Scientist: The target is an HxlR family transcriptional regulator from Pseudomonadota: MTKNNTYKLTVCPMTYVLEILGDKWSFLIIRDMLFKGCCRYKQFIDSDEGVATNILADRLKKLTKHGLITQCKDPENGRQKLYHLTEKGLDLIPSILQLVKWSGHYDCNTVLSEKIMHYLNERFDEAVEIVRNEYLNNRHQPDQT

The starting design is a 63-residue minibinder: SEAIRRRVDAEVFIRQLLYPMGEGAAAKKGKSIEQEKREQIEMNRRLDREGERQLARELRAAQ

Predicted starting complex, target first:
Amino acid sequence: MTKNNTYKLTVCPMTYVLEILGDKWSFLIIRDMLFKGCCRYKQFIDSDEGVATNILADRLKKLTKHGLITQCKDPENGRQKLYHLTEKGLDLIPSILQLVKWSGHYDCNTVLSEKIMHYLNERFDEAVEIVRNEYLNNRHQPDQT
Amino acid sequence: SEAIRRRVDAEVFIRQLLYPMGEGAAAKKGKSIEQEKREQIEMNRRLDREGERQLARELRAAQ
Repeated sequence: MTKNNTYKLTVCPMTYVLEILGDKWSFLIIRDMLFKGCCRYKQFIDSDEGVATNILADRLKKLTKHGLITQCKDPENGRQKLYHLTEKGLDLIPSILQLVKWSGHYDCNTVLSEKIMHYLNERFDEAVEIVRNEYLNNRHQPDQT
Repeated sequence: SEAIRRRVDAEVFIRQLLYPMGEGAAAKKGKSIEQEKREQIEMNRRLDREGERQLARELRAAQ
């Protein structure tokens, strides 16, 4: 990967997709936030995929710059930051769920239950809202100071 | 009622969806991809059964 993803944007809409999701580490950060509840630097660096610290720091900065995530002071440890998906970041949920459906169709290693398949095929808008609300409900803390 | 059923179904859906994403990829220590698939199938079945029991309880309580 080149430094800071300096590959420029064009009128082709796929170049913005590449800027945000075309980098493995940026995509994994979004996955970990959305589905694994990760919100602290330490949680991202401990991923099984093994991101290097300089890459993680750069990608968190990039996602913040593009408004996909935001950061605030960790109320439990003021020396650390908490990262959260913004509404712009959460708007990727429909696209991500379509990719889940696609990979489940073609990849023999993927296991999609009958209930998952039913939601993704028949109740897709509902599936999107369930995932969004699951993220928002797990992000909510009793004290949001 | 239909509202109860919808909510219980949503809870099963999200738990089944998050399980494989929250387990940290196929490279989990000491497990083959085939073992992880078997575990996911069994987890999905367990969550379906728990959902059925929860639905039955809530429908009885709503009577």

Where do they meet?

Colleague: The binder's first helix lies against the target's Phe35 and a helical surface including Lys115, Ile116, Tyr119 and Ile130. Its second helix meets the target loop from Cys108 to Ser113. All structures and binding outcomes here are computed estimates, and none has been measured.

Scientist: Take the best design so far as the parent sequence for each change. Can I order Leu18Gln without losing binding?

Colleague: Yes, binding is predicted to improve. Leu18, in the first helix, rests against the target's Phe35 and Glu134, while glutamine keeps only Phe35. A polar side chain may be more comfortable near that acid, though the contacts don't explain the gain. This variant becomes the parent sequence.

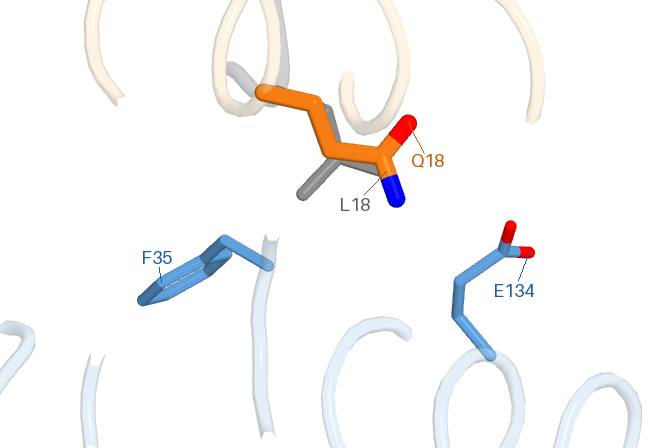
Leu18Gln beside the target's Phe35 and Glu134, with the old side chain gray, the new one orange and target residues blue. Only one of the repeated predictions is pictured each time, with dashes for its possible hydrogen bonds; the discussion ignores those that don't recur across predictions.

Scientist: Does Gln40His + Asn44His retain less affinity than the parent sequence?

Colleague: Yes, it is predicted to retain less. These second-helix positions touch the target's Val111 and Ser113, respectively, before and after. Rigid rings may fit the loop less well than amides, but neither change can be singled out. Both are dropped.

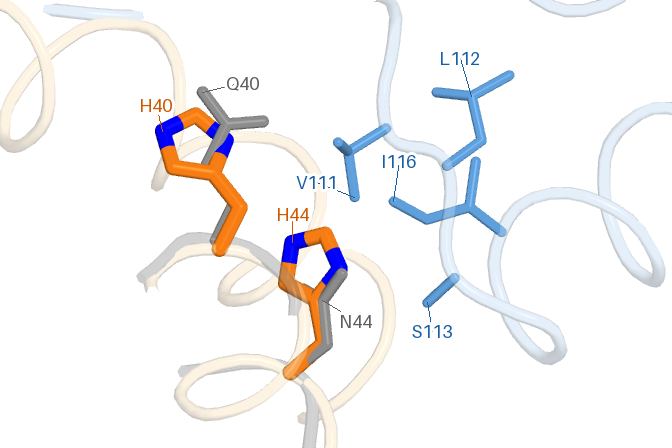
Gln40His + Asn44His with the target's Val111, Leu112, Ser113 and Ile116.

Scientist: How does binding shift, if at all, with Met21Leu?

Colleague: It shifts downward in the prediction, so methionine stays. Met21, in the first helix, leans on the target's Arg31 and Phe35. Leucine keeps Phe35, reaches Val100 and makes a backbone hydrogen bond with Arg31, so the contacts leave the decline unexplained.

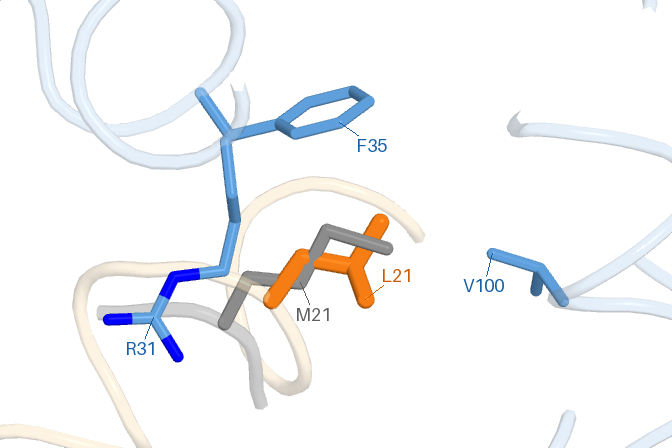
Met21Leu with the target's Arg31, Phe35 and Val100.

Scientist: Can I order Ile41Arg and keep binding?

Colleague: Yes, binding is expected to hold steady. Ile41, in the second helix, only grazes the target's Val111. The longer arginine settles against it without evident benefit, and the parent sequence stands.

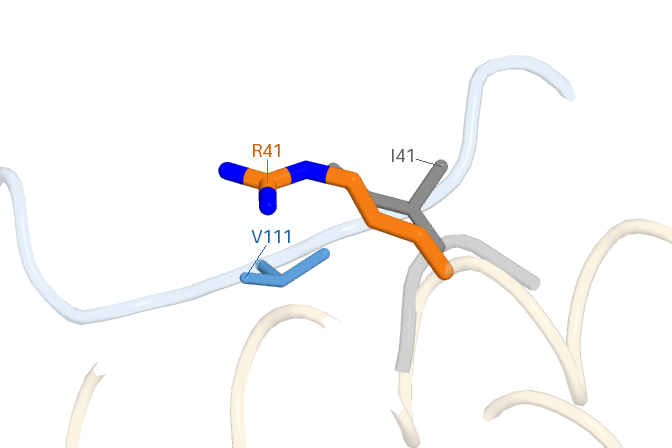
Ile41Arg beside the target's Val111.

Scientist: Does Leu17Arg retain less affinity?

Colleague: Yes, far less is predicted, and the variant has no reliable placement on the target. Leu17 sits in the first helix against the target's Phe35 and Ile116. Burying a charge among those oily side chains is probably costly, so leucine stays.

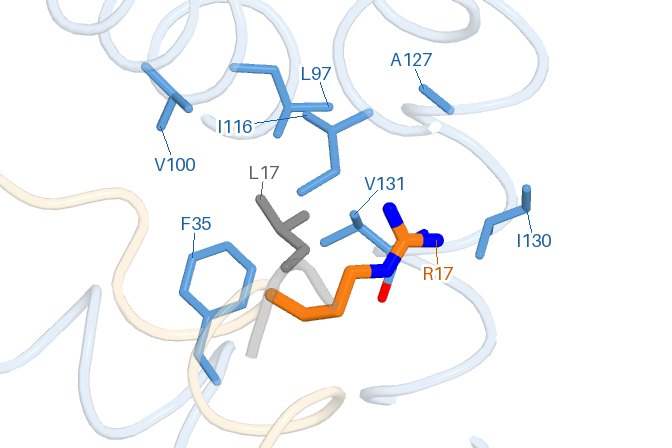
Leu17Arg laid onto the parent's pose, with the target's Phe35, Leu97, Val100, Ile116 and Ile130.

Scientist: How does binding respond to Phe13Leu + Ile14Val?

Colleague: Predicted binding falls sharply. In the first helix, Phe13 nestles among the target's Lys115, Ile116, Tyr119, Ala127 and Ile130, and leucine loses Ala127. Ile14 covers the target's Ile130, Val131 and Glu134, while valine reaches only Glu134. The binder's Lys37 also loses the target's Asn109. Together the smaller side chains probably underfill this hydrophobic patch, and neither is kept.

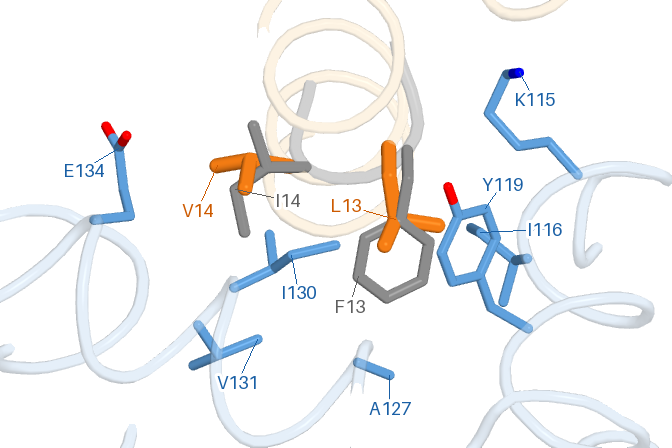
Phe13Leu + Ile14Val with the target's Ile116, Tyr119, Ala127, Ile130, Val131 and Glu134.

Scientist: Could I order Ile41Glu + Ala62Gln without a loss?

Colleague: Yes, computed binding is about level. Glu41 merely brushes the target's Val111, as isoleucine does, and position 62, near the second helix's end, has no lasting contact either way. Position 41 apparently accepts either charge. The parent sequence is unchanged.

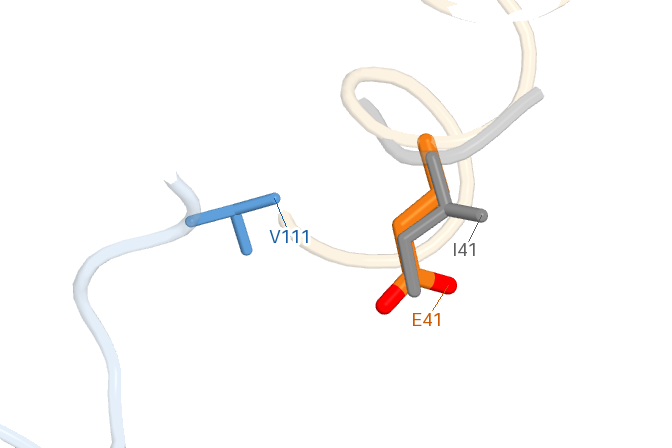
Ile41Glu beside the target's Val111.

Scientist: Does Asp9Ala retain less affinity?

Colleague: No, it is predicted to retain about the same. Asp9, in the first helix, forms a salt bridge with the target's Lys115, whereas alanine just skims Lys115 and Tyr119. The bridge may be worth little because water competes for both charges. With nothing gained, aspartate stays.

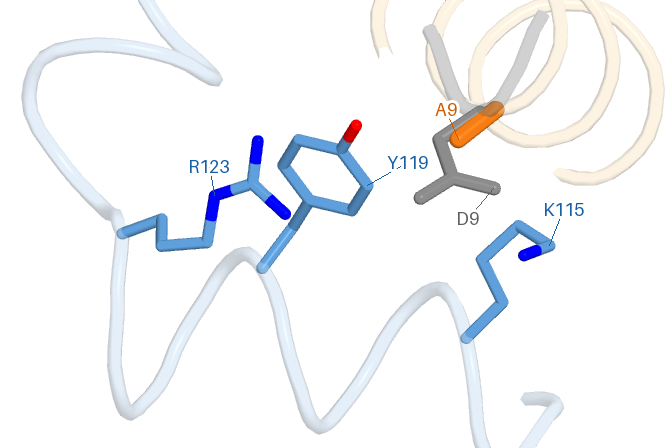
Asp9Ala with the target's Lys115, Tyr119 and Arg123.

Scientist: Which way, if any, does binding move with Phe13Trp + Met21Leu?

Colleague: Steeply downward, as modelled. Trp13 keeps phenylalanine's partners, adds the target's Leu120 and Val131, and hydrogen-bonds to the backbone at Lys115 and Ile116. The binder's Asp9 picks up the target's Tyr119, while Leu21 holds Phe35 but loses Arg31. Met21Leu alone costs less, so the bulky tryptophan may strain the fit despite its extra contacts. The pair is dropped.

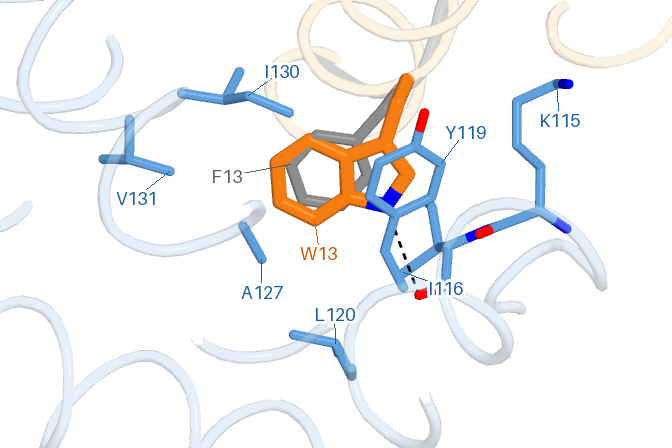
Phe13Trp with the target's Lys115, Ile116, Tyr119, Leu120, Ala127, Ile130 and Val131.

Scientist: Can I order Gln16Ala + Lys37Thr without losing binding?

Colleague: No, a large drop is predicted, with no trustworthy pose. Gln16, in the first helix, hydrogen-bonds to the target's Ser113 and lies against Ile116. Lys37, in the second, hydrogen-bonds to the target's Cys108 backbone and runs along Asn109 and Val111. The shorter replacements probably cannot reach those partners, though either could be responsible. Neither is kept.

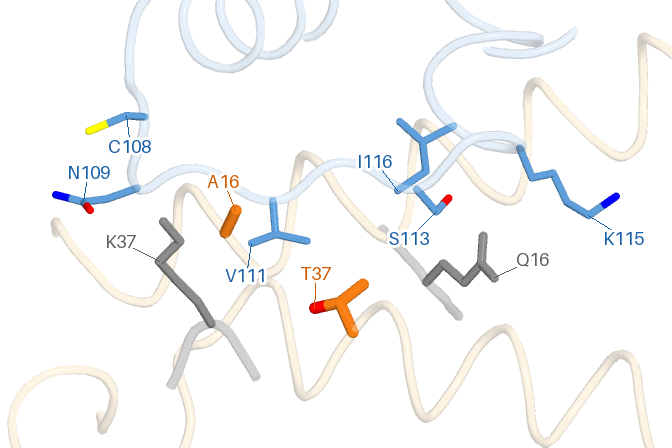
Gln16Ala + Lys37Thr laid onto the parent's pose, with the target's Cys108, Asn109, Val111, Ser113 and Ile116.

Scientist: Does Lys37Leu by itself retain less affinity?

Colleague: Yes, far less by prediction, again without a dependable pose. Leucine offers hydrocarbon for the target's Val111, but no amino group for the Cys108 backbone. Lysine's reach and hydrogen-bonding tip seem to matter together, which would fit the threonine variant too. Lys37 stays.

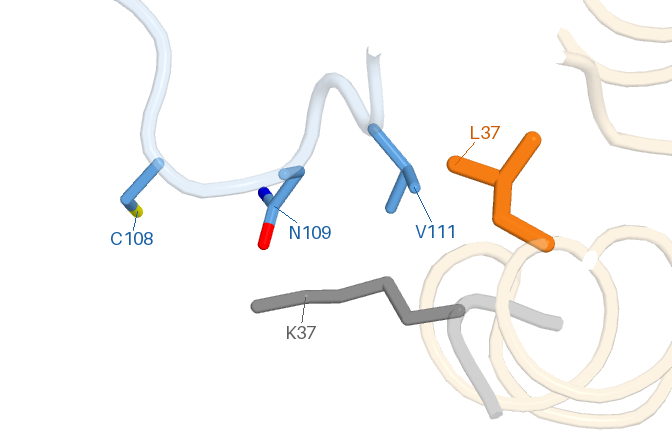
Lys37Leu laid onto the parent's pose, with the target's Cys108, Asn109 and Val111.

Scientist: How does binding shift with Val12Pro + Ile33Ser?

Colleague: It is predicted to fall a long way, and no convincing complex emerges. Val12 touches the target's Lys115, and Ile33 touches its Asn109. Proline may disrupt the first helix, while serine removes hydrophobic bulk from the second. Their effects can't be separated, and both are dropped.

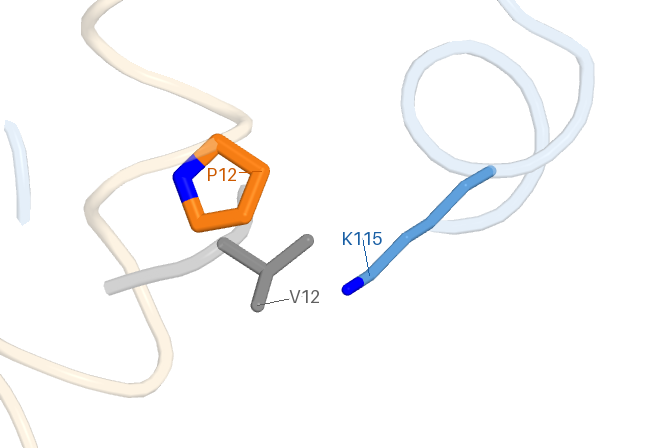
Val12Pro beside the target's Lys115.

Scientist: Can I order Pro20Leu + Met21Leu and keep binding?

Colleague: Yes, binding is expected to improve. Pro20, in the first helix, has no consistent target contact, whereas leucine lightly touches the target's Val100, Val111, Leu112 and Ile116. Leu21 again meets Phe35 and Val100 and makes its backbone hydrogen bond with Arg31. The binder's Gln18 gains a hydrogen bond to the target's Glu134.

Since Met21Leu alone lowers predicted binding, Pro20Leu makes the difference here, perhaps by regularizing the helix and adding hydrophobic cover. Whether it would help without Leu21 is unknown. Both changes enter the parent sequence.

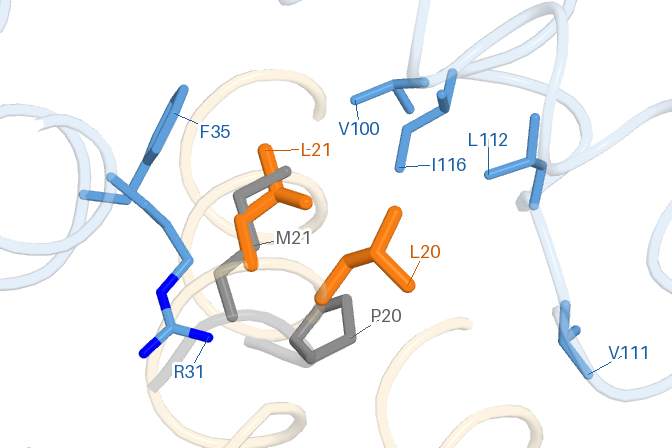
Pro20Leu + Met21Leu with the target's Arg31, Phe35, Val100, Val111, Leu112 and Ile116.

Scientist: Does Lys28Arg + Gln40Ile retain less affinity than that parent sequence?

Colleague: No, about the same is predicted. Position 28, in the binder's loop, makes no steady contact with either side chain. Gln40 now only grazes the target's Val111, and isoleucine sits more firmly on it. The binder's Ala26 also gains a backbone hydrogen bond with the target's Asp48. These additions seem to count for little, and neither change is kept.

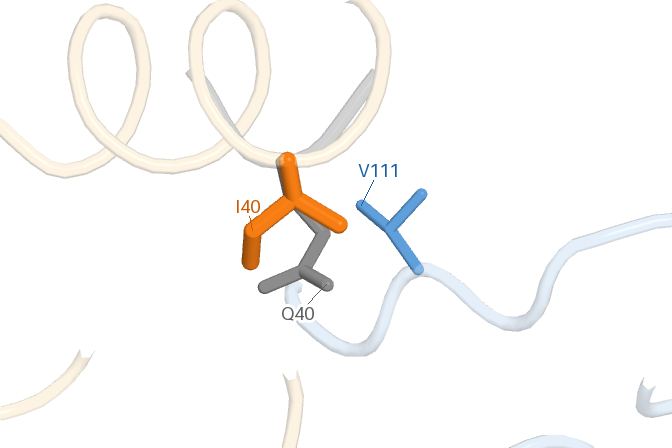
Gln40Ile beside the target's Val111.

Scientist: How does binding respond to Gln16Arg?

Colleague: It drops heavily in the prediction. Arginine keeps the target's Ile116 but loses the hydrogen bond to Ser113 and brings positive charge near Lys115. The binder's Asp9 and Val12 lose their hold on Lys115, and its Ala10 loses a backbone hydrogen bond to Tyr119. New contacts from the binder's Phe13, Leu20 and Asp48 don't compensate. Repulsion and the missing Ser113 bond are plausible causes, so Gln16 stays.

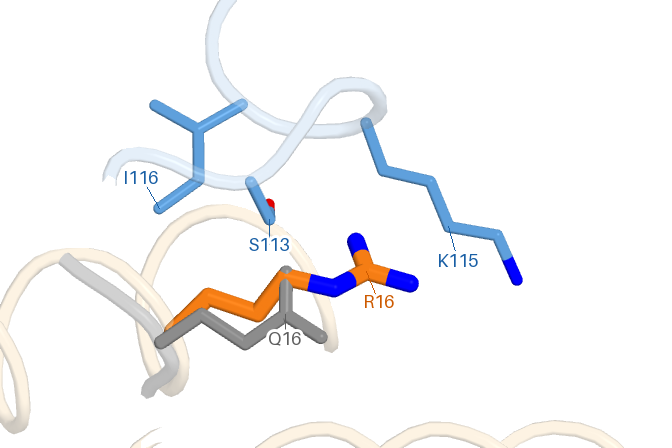
Gln16Arg with the target's Ser113, Lys115 and Ile116.

Scientist: Could I order Gln40Ile + Gln54Leu without a loss?

Colleague: Yes, predicted binding holds about steady. Ile40 again sits closer against the target's Val111, and the binder's Asp9 gains contact with the target's Tyr119. Position 54, further along the second helix, has no steady partner before or after. The parent sequence stands.

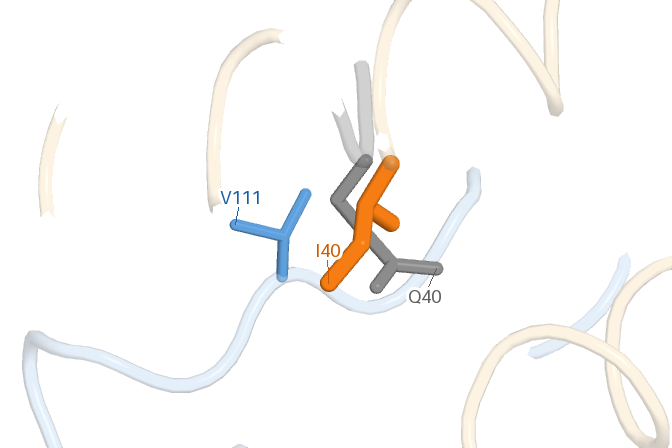
Gln40Ile with the target's Val111.

Scientist: Does Val12Ile retain less affinity?

Colleague: No, its modelled affinity is about equal. Both branched side chains rest on the target's Lys115, and the extra carbon finds no new partner. Valine stays.

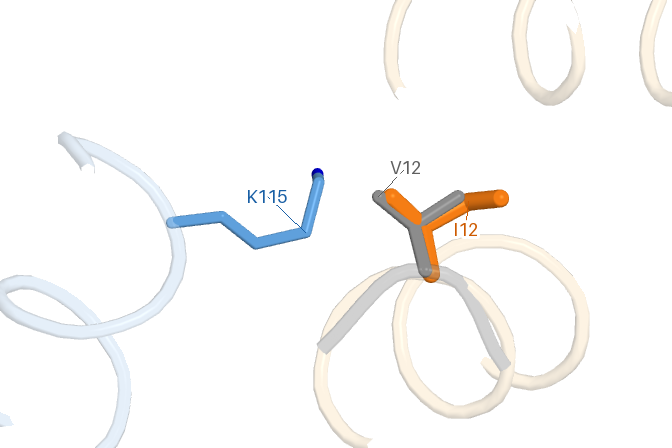
Val12Ile beside the target's Lys115.

Scientist: How does binding shift, if at all, with Glu36Gln + Ile41Arg?

Colleague: No real shift is predicted. Position 36, in the second helix, has no regular target contact, charged or neutral. Arg41 again leans on the target's Val111 where isoleucine hardly reaches it, to no evident advantage. Neither change is kept.

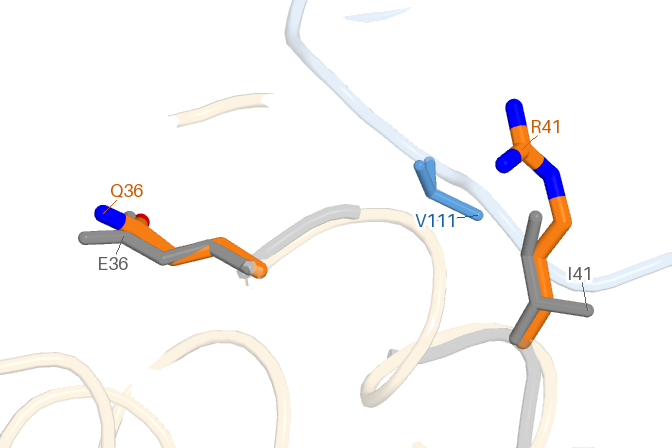
Glu36Gln + Ile41Arg with the target's Val111.

Scientist: Which design comes out best overall?

Colleague: The one carrying Leu18Gln + Pro20Leu + Met21Leu, which is predicted to bind better than the start, with a confidently modelled interface: SEAIRRRVDAEVFIRQLQYLLGEGAAAKKGKSIEQEKREQIEMNRRLDREGERQLARELRAAQ

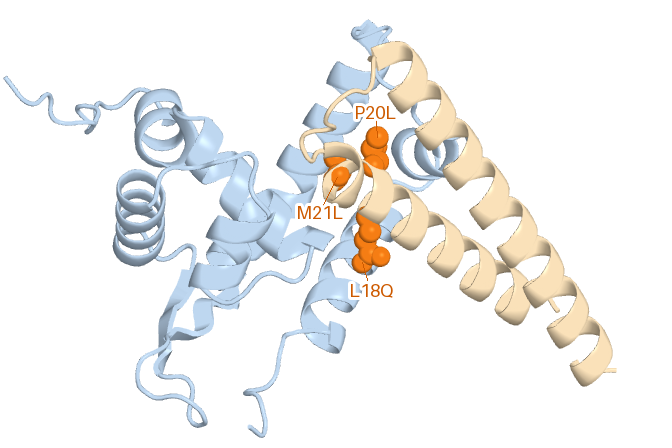
The whole final complex, with the target pale blue, the binder pale orange and the side chains that differ from the start as orange spheres.

Scientist: So what does this target want from a binder?

Colleague: The predictions favor a hydrophobic face on the binder's first helix, with Phe13 and Ile14 filling the target's patch around Ile116, Tyr119 and Ile130, and Leu17 against Phe35. They favor leucines at 20 and 21 together, near the target's Val100. Around that core they prefer polar side chains with reach: Gln16 to the target's Ser113, Gln18 to Glu134 and Lys37 to the Cys108 backbone.

The binder's Asp9 salt bridge appears dispensable, position 12 accepts valine or isoleucine, and extra packing on the target's Val111 from 40 or 41 brings no clear gain. The predictions argue against arginine at 16 or 17, leucine at 37, and Leu21 while Pro20 remains. With less certainty about the individual changes, they also disfavor tryptophan at 13, shrinking 13 and 14 together, histidines at both 40 and 44, and proline at 12 paired with serine at 33.